Changing a nanobody against a Pseudomonas ABM domain

The binder covered a surface of a Pseudomonas ABM domain-containing protein where a helical stretch lies beside a beta strand. Hydrophobic side chains lined much of this patch, with a few charged ones among them. All structures and outcomes here were computed, and none came from an assay.

Target sequence: MAITSINTLEISFSERPDHHIETVLLNHIEQLKQSPGCLSYSLSQRMTGPTCWIVTGYWANENQMFDHFCQGAMTTFIDRLIEAEANLSFARFSANVEGPV

Starting nanobody, numbered sequentially rather than by an antibody scheme: QVQLVESGGGSVQAGGSLRLSCAASGSTSSILAMGWFRQAPGKEREGVAALFIVFGRAYYANSVKGRFTVSLDNAKNTVYLQMNSLKPEDTALYYCAADEILYYNRSLSYPYAYWGQGTQVTVSA

The binder's CDR2 faced the target's helical residues F69, M74, T75, I78, D79 and I82 and reached F90 on the strand. In CDR3, L102 and Y104 made backbone hydrogen bonds to target F90 and L88, while L32 of CDR1 lay against target F90 and R92. Each mutant was compared with the parent sequence, meaning the best design up to that point.

The A33S/F52L mutant outperformed the starting sequence in predicted binding. S33 in CDR1, like the alanine, had no steady target contact. In CDR2, F52 had packed on target I78, whereas L52 only grazed I78 and I82. These contacts did not explain the gain, and neither change could be credited alone. Both entered the parent sequence.

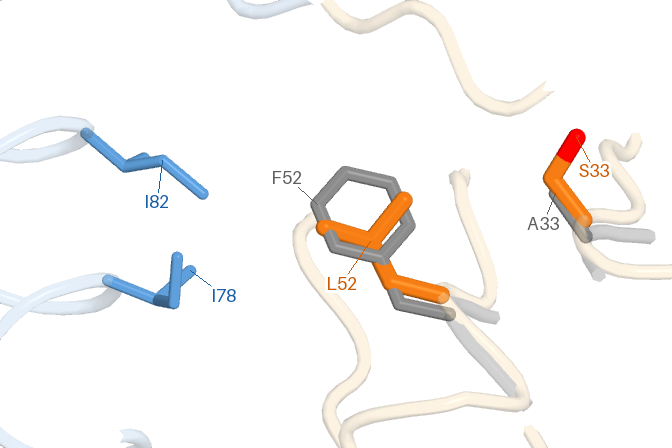
F52L and A33S with target I78 and I82, showing old side chains in gray, new ones in orange and target residues in blue. The close-ups each come from a single predicted structure, whose polar contacts are dashed; a bond that most other predictions lack is treated as absent in the text.

With L52W, the binder was expected to bind far less strongly. Tryptophan packed on target I78, I82 and L88, more than leucine had reached. The large ring may have crowded the interface, so added contact need not mean better fit.

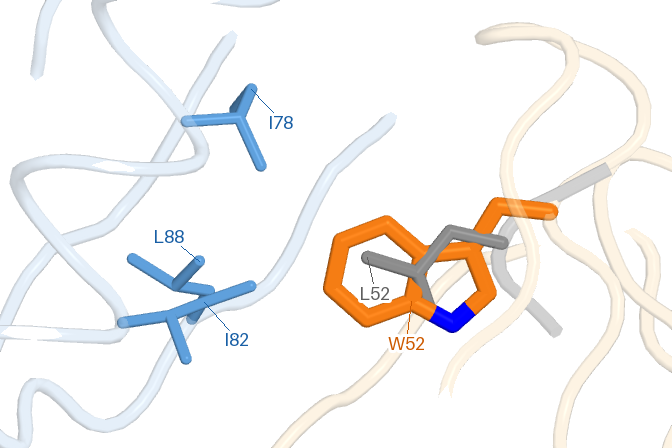
L52W with target I78, I82 and L88.

The complex bearing R57F was predicted to be much looser. In CDR2, R57 had packed on target T75 and formed a salt bridge with D79. Phenylalanine lay against T75, I78 and D79, and binder Y59 lost its hydrogen bond to D79. The carboxylate was probably poorly served by a nonpolar neighbor.

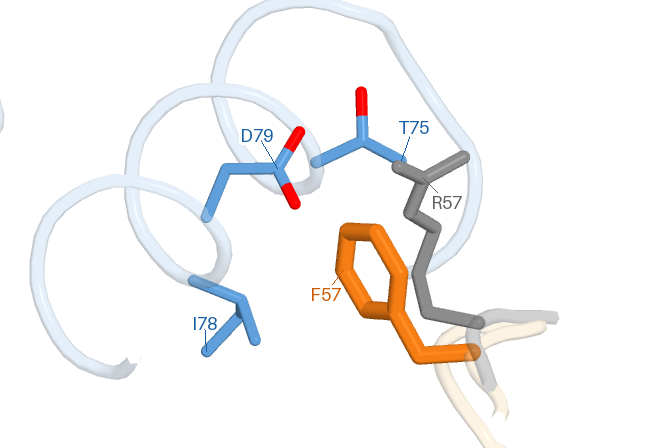
R57F with target T75, I78 and D79.

R57H/L102W badly hurt modelled binding. The shorter, usually neutral histidine scarcely reached target T75 and D79, and both the salt bridge and Y59's hydrogen bond disappeared. W102 kept its backbone bond to target F90 and spread onto I78 and L88. Losing the D79 partners was a plausible cause, though the tryptophan may have contributed.

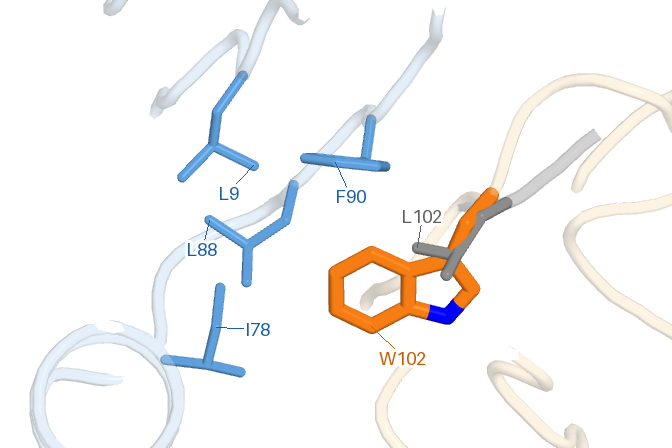
L102W with target L9, I78, L88 and F90.

Y59L was predicted to weaken binding greatly. This CDR2 tyrosine had packed on target I78 and I82 while hydrogen-bonding to D79. Leucine held no steady contact, apparently lacking both the reach and the polar tip.

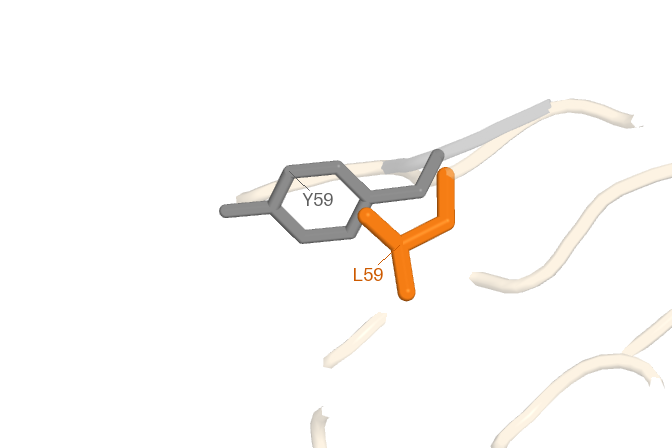
Y59L, with the old binder laid onto the new pose and no target residue close enough to draw.

The V54P mutant surpassed the parent sequence in computed binding. Proline packed on target F69 and F90, just as valine had, so the contact partners offered no explanation. Its ring restricts the backbone and may have held CDR2 in a suitable shape. V54P was carried forward.

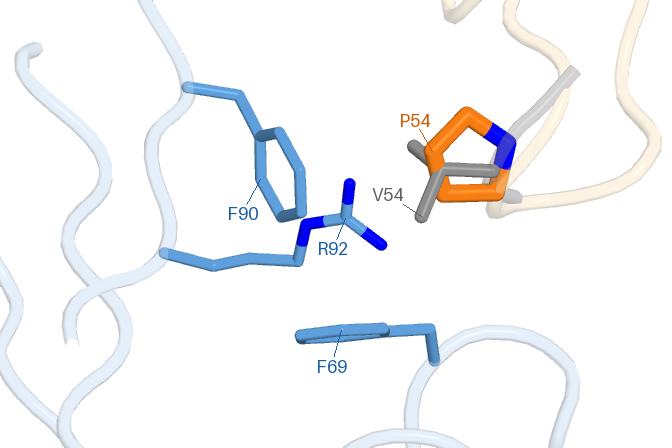
V54P with target F69, F90 and R92.

Given R57Q, the binder was expected to bind less strongly. Glutamine still packed on target T75 but replaced the D79 salt bridge with a hydrogen bond. The loss was milder than with phenylalanine, suggesting that a polar partner helped and a positive one helped more.

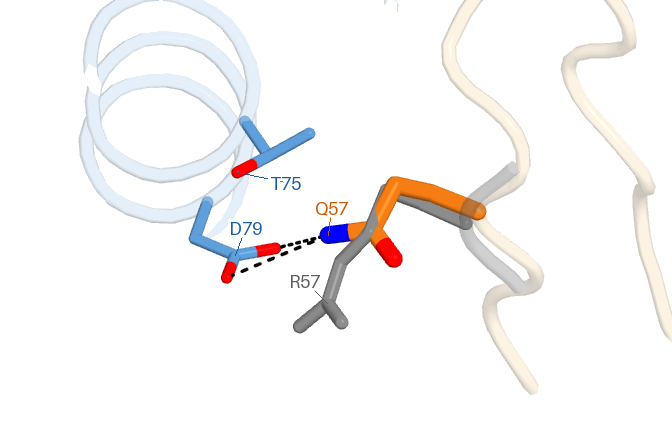
R57Q with target T75 and D79.

The complex bearing R106P was predicted to be tighter. In CDR3, arginine had packed on target E85 and formed a salt bridge with it. Proline gave up the bridge and packed on E85 and A86, while binder L32 eased off F90. A snug fit or a stiffer loop may have outweighed the charge pair. R106P joined the parent sequence.

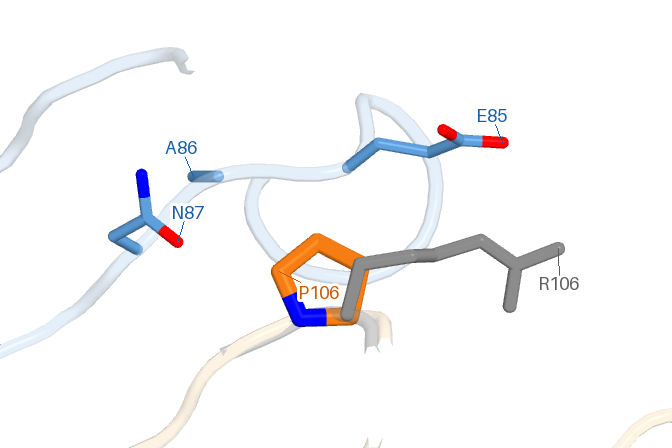
R106P with target E85, A86 and N87.

P54A/Y103R hurt computed binding. Alanine kept target F90 but lost F69. In CDR3, Y103 had by now lain on target L88 and S89, and arginine retained only S89. Each change gave up a hydrophobic contact, so either could have been responsible.

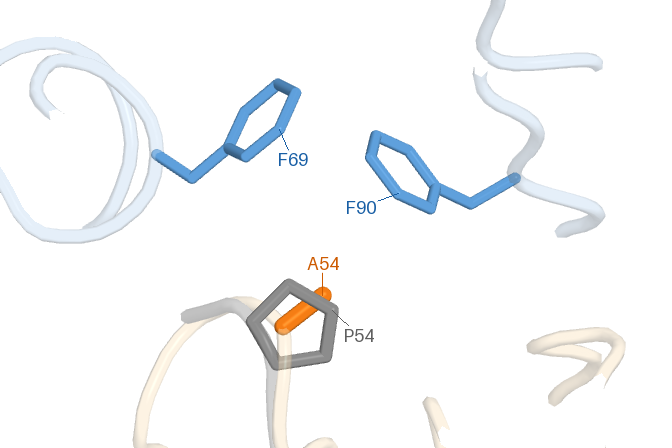
P54A with target F69 and F90.

P54L/F55I was predicted to weaken binding sharply. L54 touched target F69 and R92 in place of F69 and F90. The F55 ring had nestled among target F69, M74, I78 and F90, but isoleucine reached only F69 and I78. Both positions thus left F90, and the pair probably filled this hydrophobic patch less well.

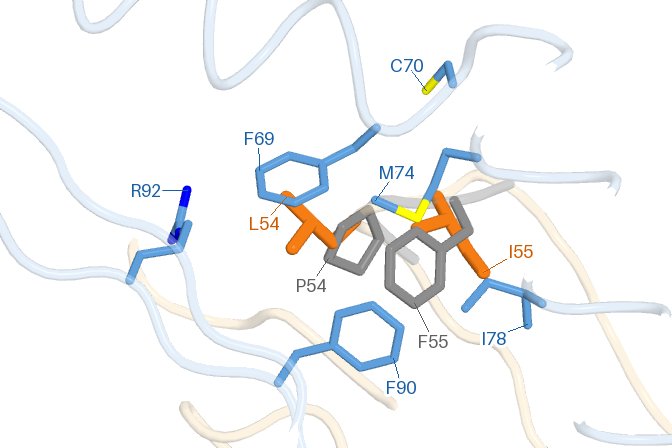
F55I and P54L with target F69, C70, M74, I78, F90 and R92.

The L32S/Y59F mutant fell far below the parent sequence in modelled binding. Serine gained a hydrogen bond to target R92, which leucine had only brushed. F59, lacking the hydroxyl, lost the bond to target D79 and packed only on I82, while binder R57 left T75. The new bond evidently did not compensate, although the changes were not separated.

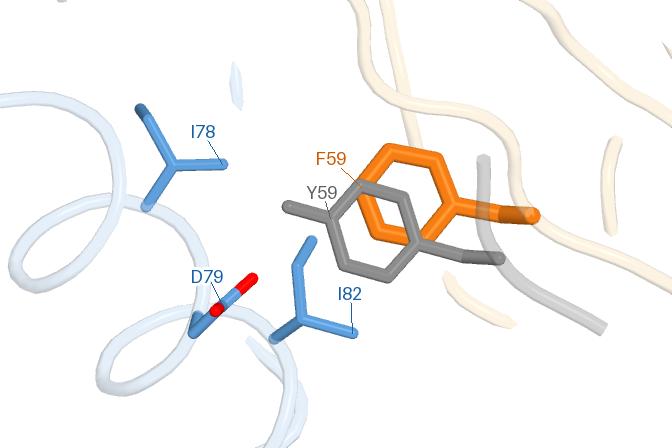
Y59F with target I78, D79 and I82.

With F55Y/Y104E, the binder was expected to bind far less strongly. No reliable pose emerged, so the new contacts were unknown. One change added a hydroxyl within the hydrophobic patch, and the other put a charge where Y104 had packed on target I82. Either might have been unfavorable.

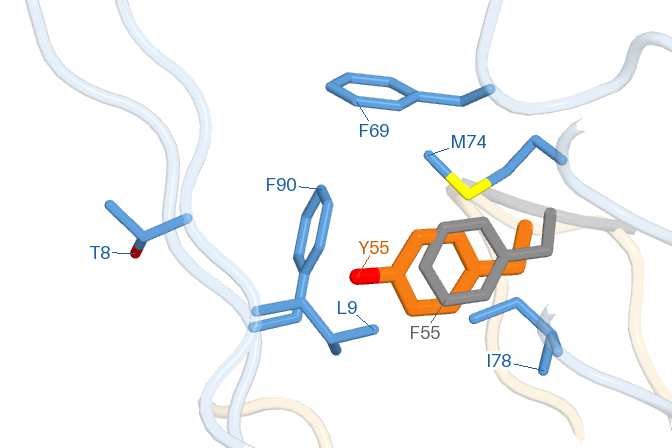
F55Y, laid onto the earlier design's pose, with target T8, L9, F69, M74, I78 and F90.

The complex bearing F55Y/Y59F was predicted to be looser. Y55 kept the phenylalanine's partners, but neighboring P54 came away from target F69 and F90. F59 packed on target I78 and I82 without bonding to D79. Since Y55 could be accommodated here, Y104E became the likelier suspect in the previous mutant, without being isolated.

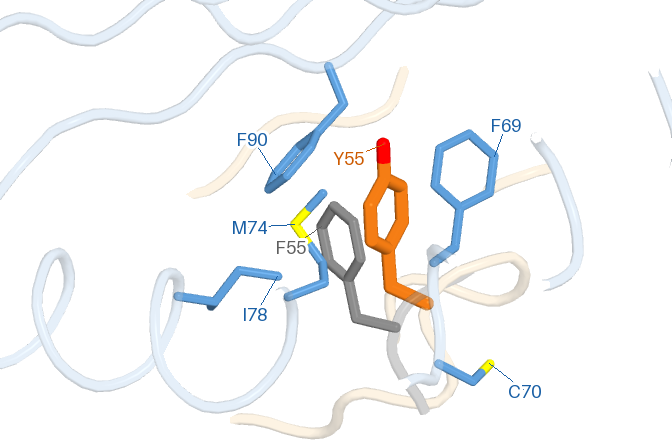
F55Y with target F69, C70, M74, I78 and F90.

Y59W hurt predicted binding. Tryptophan packed on target I82 but lost I78 and D79, including the hydrogen bond. It cost less than leucine had, which suggested that an aromatic ring did part of the job and tyrosine's hydroxyl completed it.

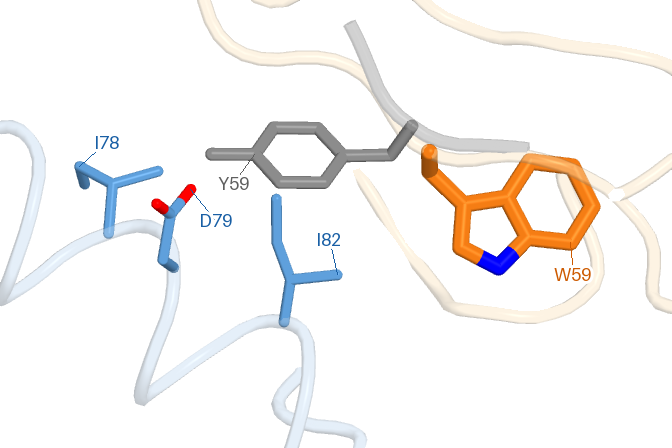
Y59W with target I78, D79 and I82.

P54G/Y104F was computed to weaken binding severely. Glycine lost the packing on target F69 and F90, only skimming F69, C70 and R92. F104 preserved both the packing on target I82 and the backbone bond to L88. This pointed toward the flexible glycine, though neither change was tried alone.

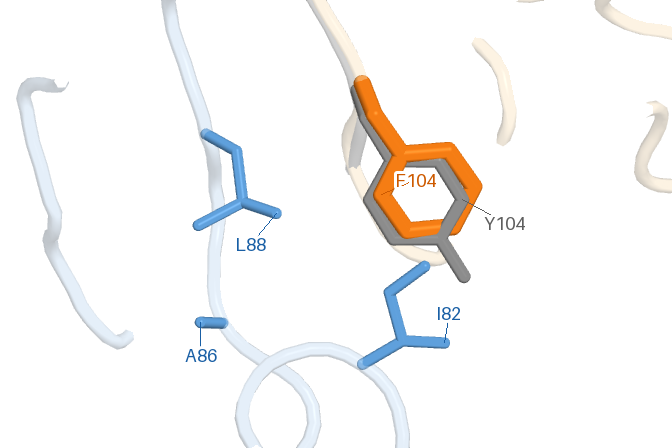
Y104F with target I82, A86 and L88.

The P106L mutant greatly underperformed the parent sequence in predicted binding. Leucine made no steady contact where proline had rested on target E85 and A86, and binder Y103 lost target L88. Proline's advantage therefore seemed to come from its shape or backbone constraint rather than from hydrophobicity alone.

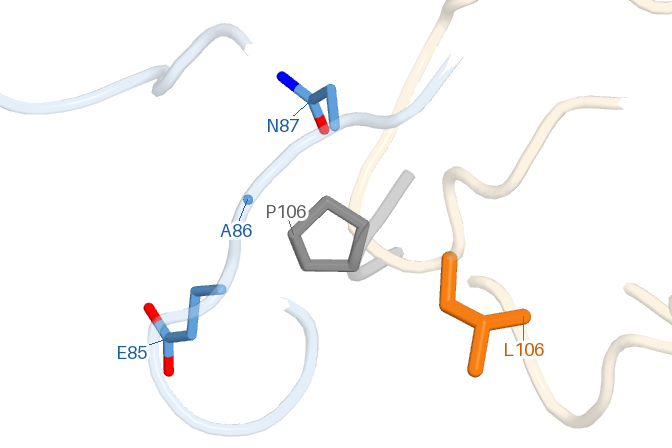
P106L with target E85, A86 and N87.

With P54R/N105D, the binder was expected to bind much less strongly. Arginine abandoned the packing on target F69 and F90 and brought a positive charge close to R92. In CDR3, D105 packed on target N87, which asparagine had hardly touched. Repulsion and lost packing were plausible causes, while the aspartate's share remained unknown.

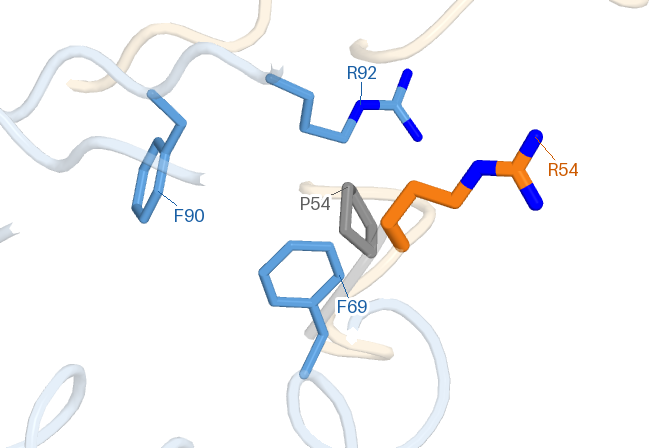
P54R with target F69, F90 and R92.

The best design overall carried A33S/F52L/V54P/R106P. It was predicted to bind far better than the starting nanobody, and its interface was modelled with confidence.

Final sequence: QVQLVESGGGSVQAGGSLRLSCAASGSTSSILSMGWFRQAPGKEREGVAALLIPFGRAYYANSVKGRFTVSLDNAKNTVYLQMNSLKPEDTALYYCAADEILYYNPSLSYPYAYWGQGTQVTVSA

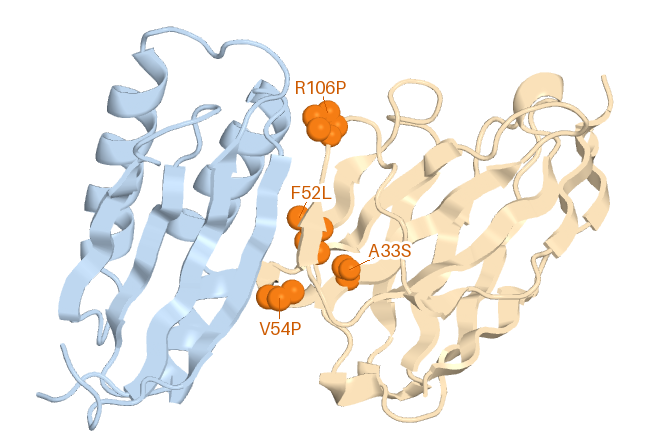
The whole final complex, with the target pale blue, the binder pale orange and side chains that differ from the start as orange spheres.

For this target, the predictions favored nonpolar rings on the patch formed by F69, M74, I78 and F90, supplied by binder P54 and F55. Target D79 was best met by a long positive side chain, R57, together with the hydroxyl of Y59, whose ring also covered target I78 and I82. Along the target's strand, the favored design kept backbone bonds from L102 and Y104 to F90 and L88, with Y103 packed on L88 and S89 and Y104 on I82. Beside target E85 and A86, proline at binder position 106 was preferred even to a salt bridge.

The predictions argued against tryptophan at binder position 52, leucine at 106, and removing either partner of target D79. Less certainly, because these changes came in pairs, they also disfavored glycine or long side chains at 54, especially a positive one near target R92, isoleucine at 55 and a negative charge at 104.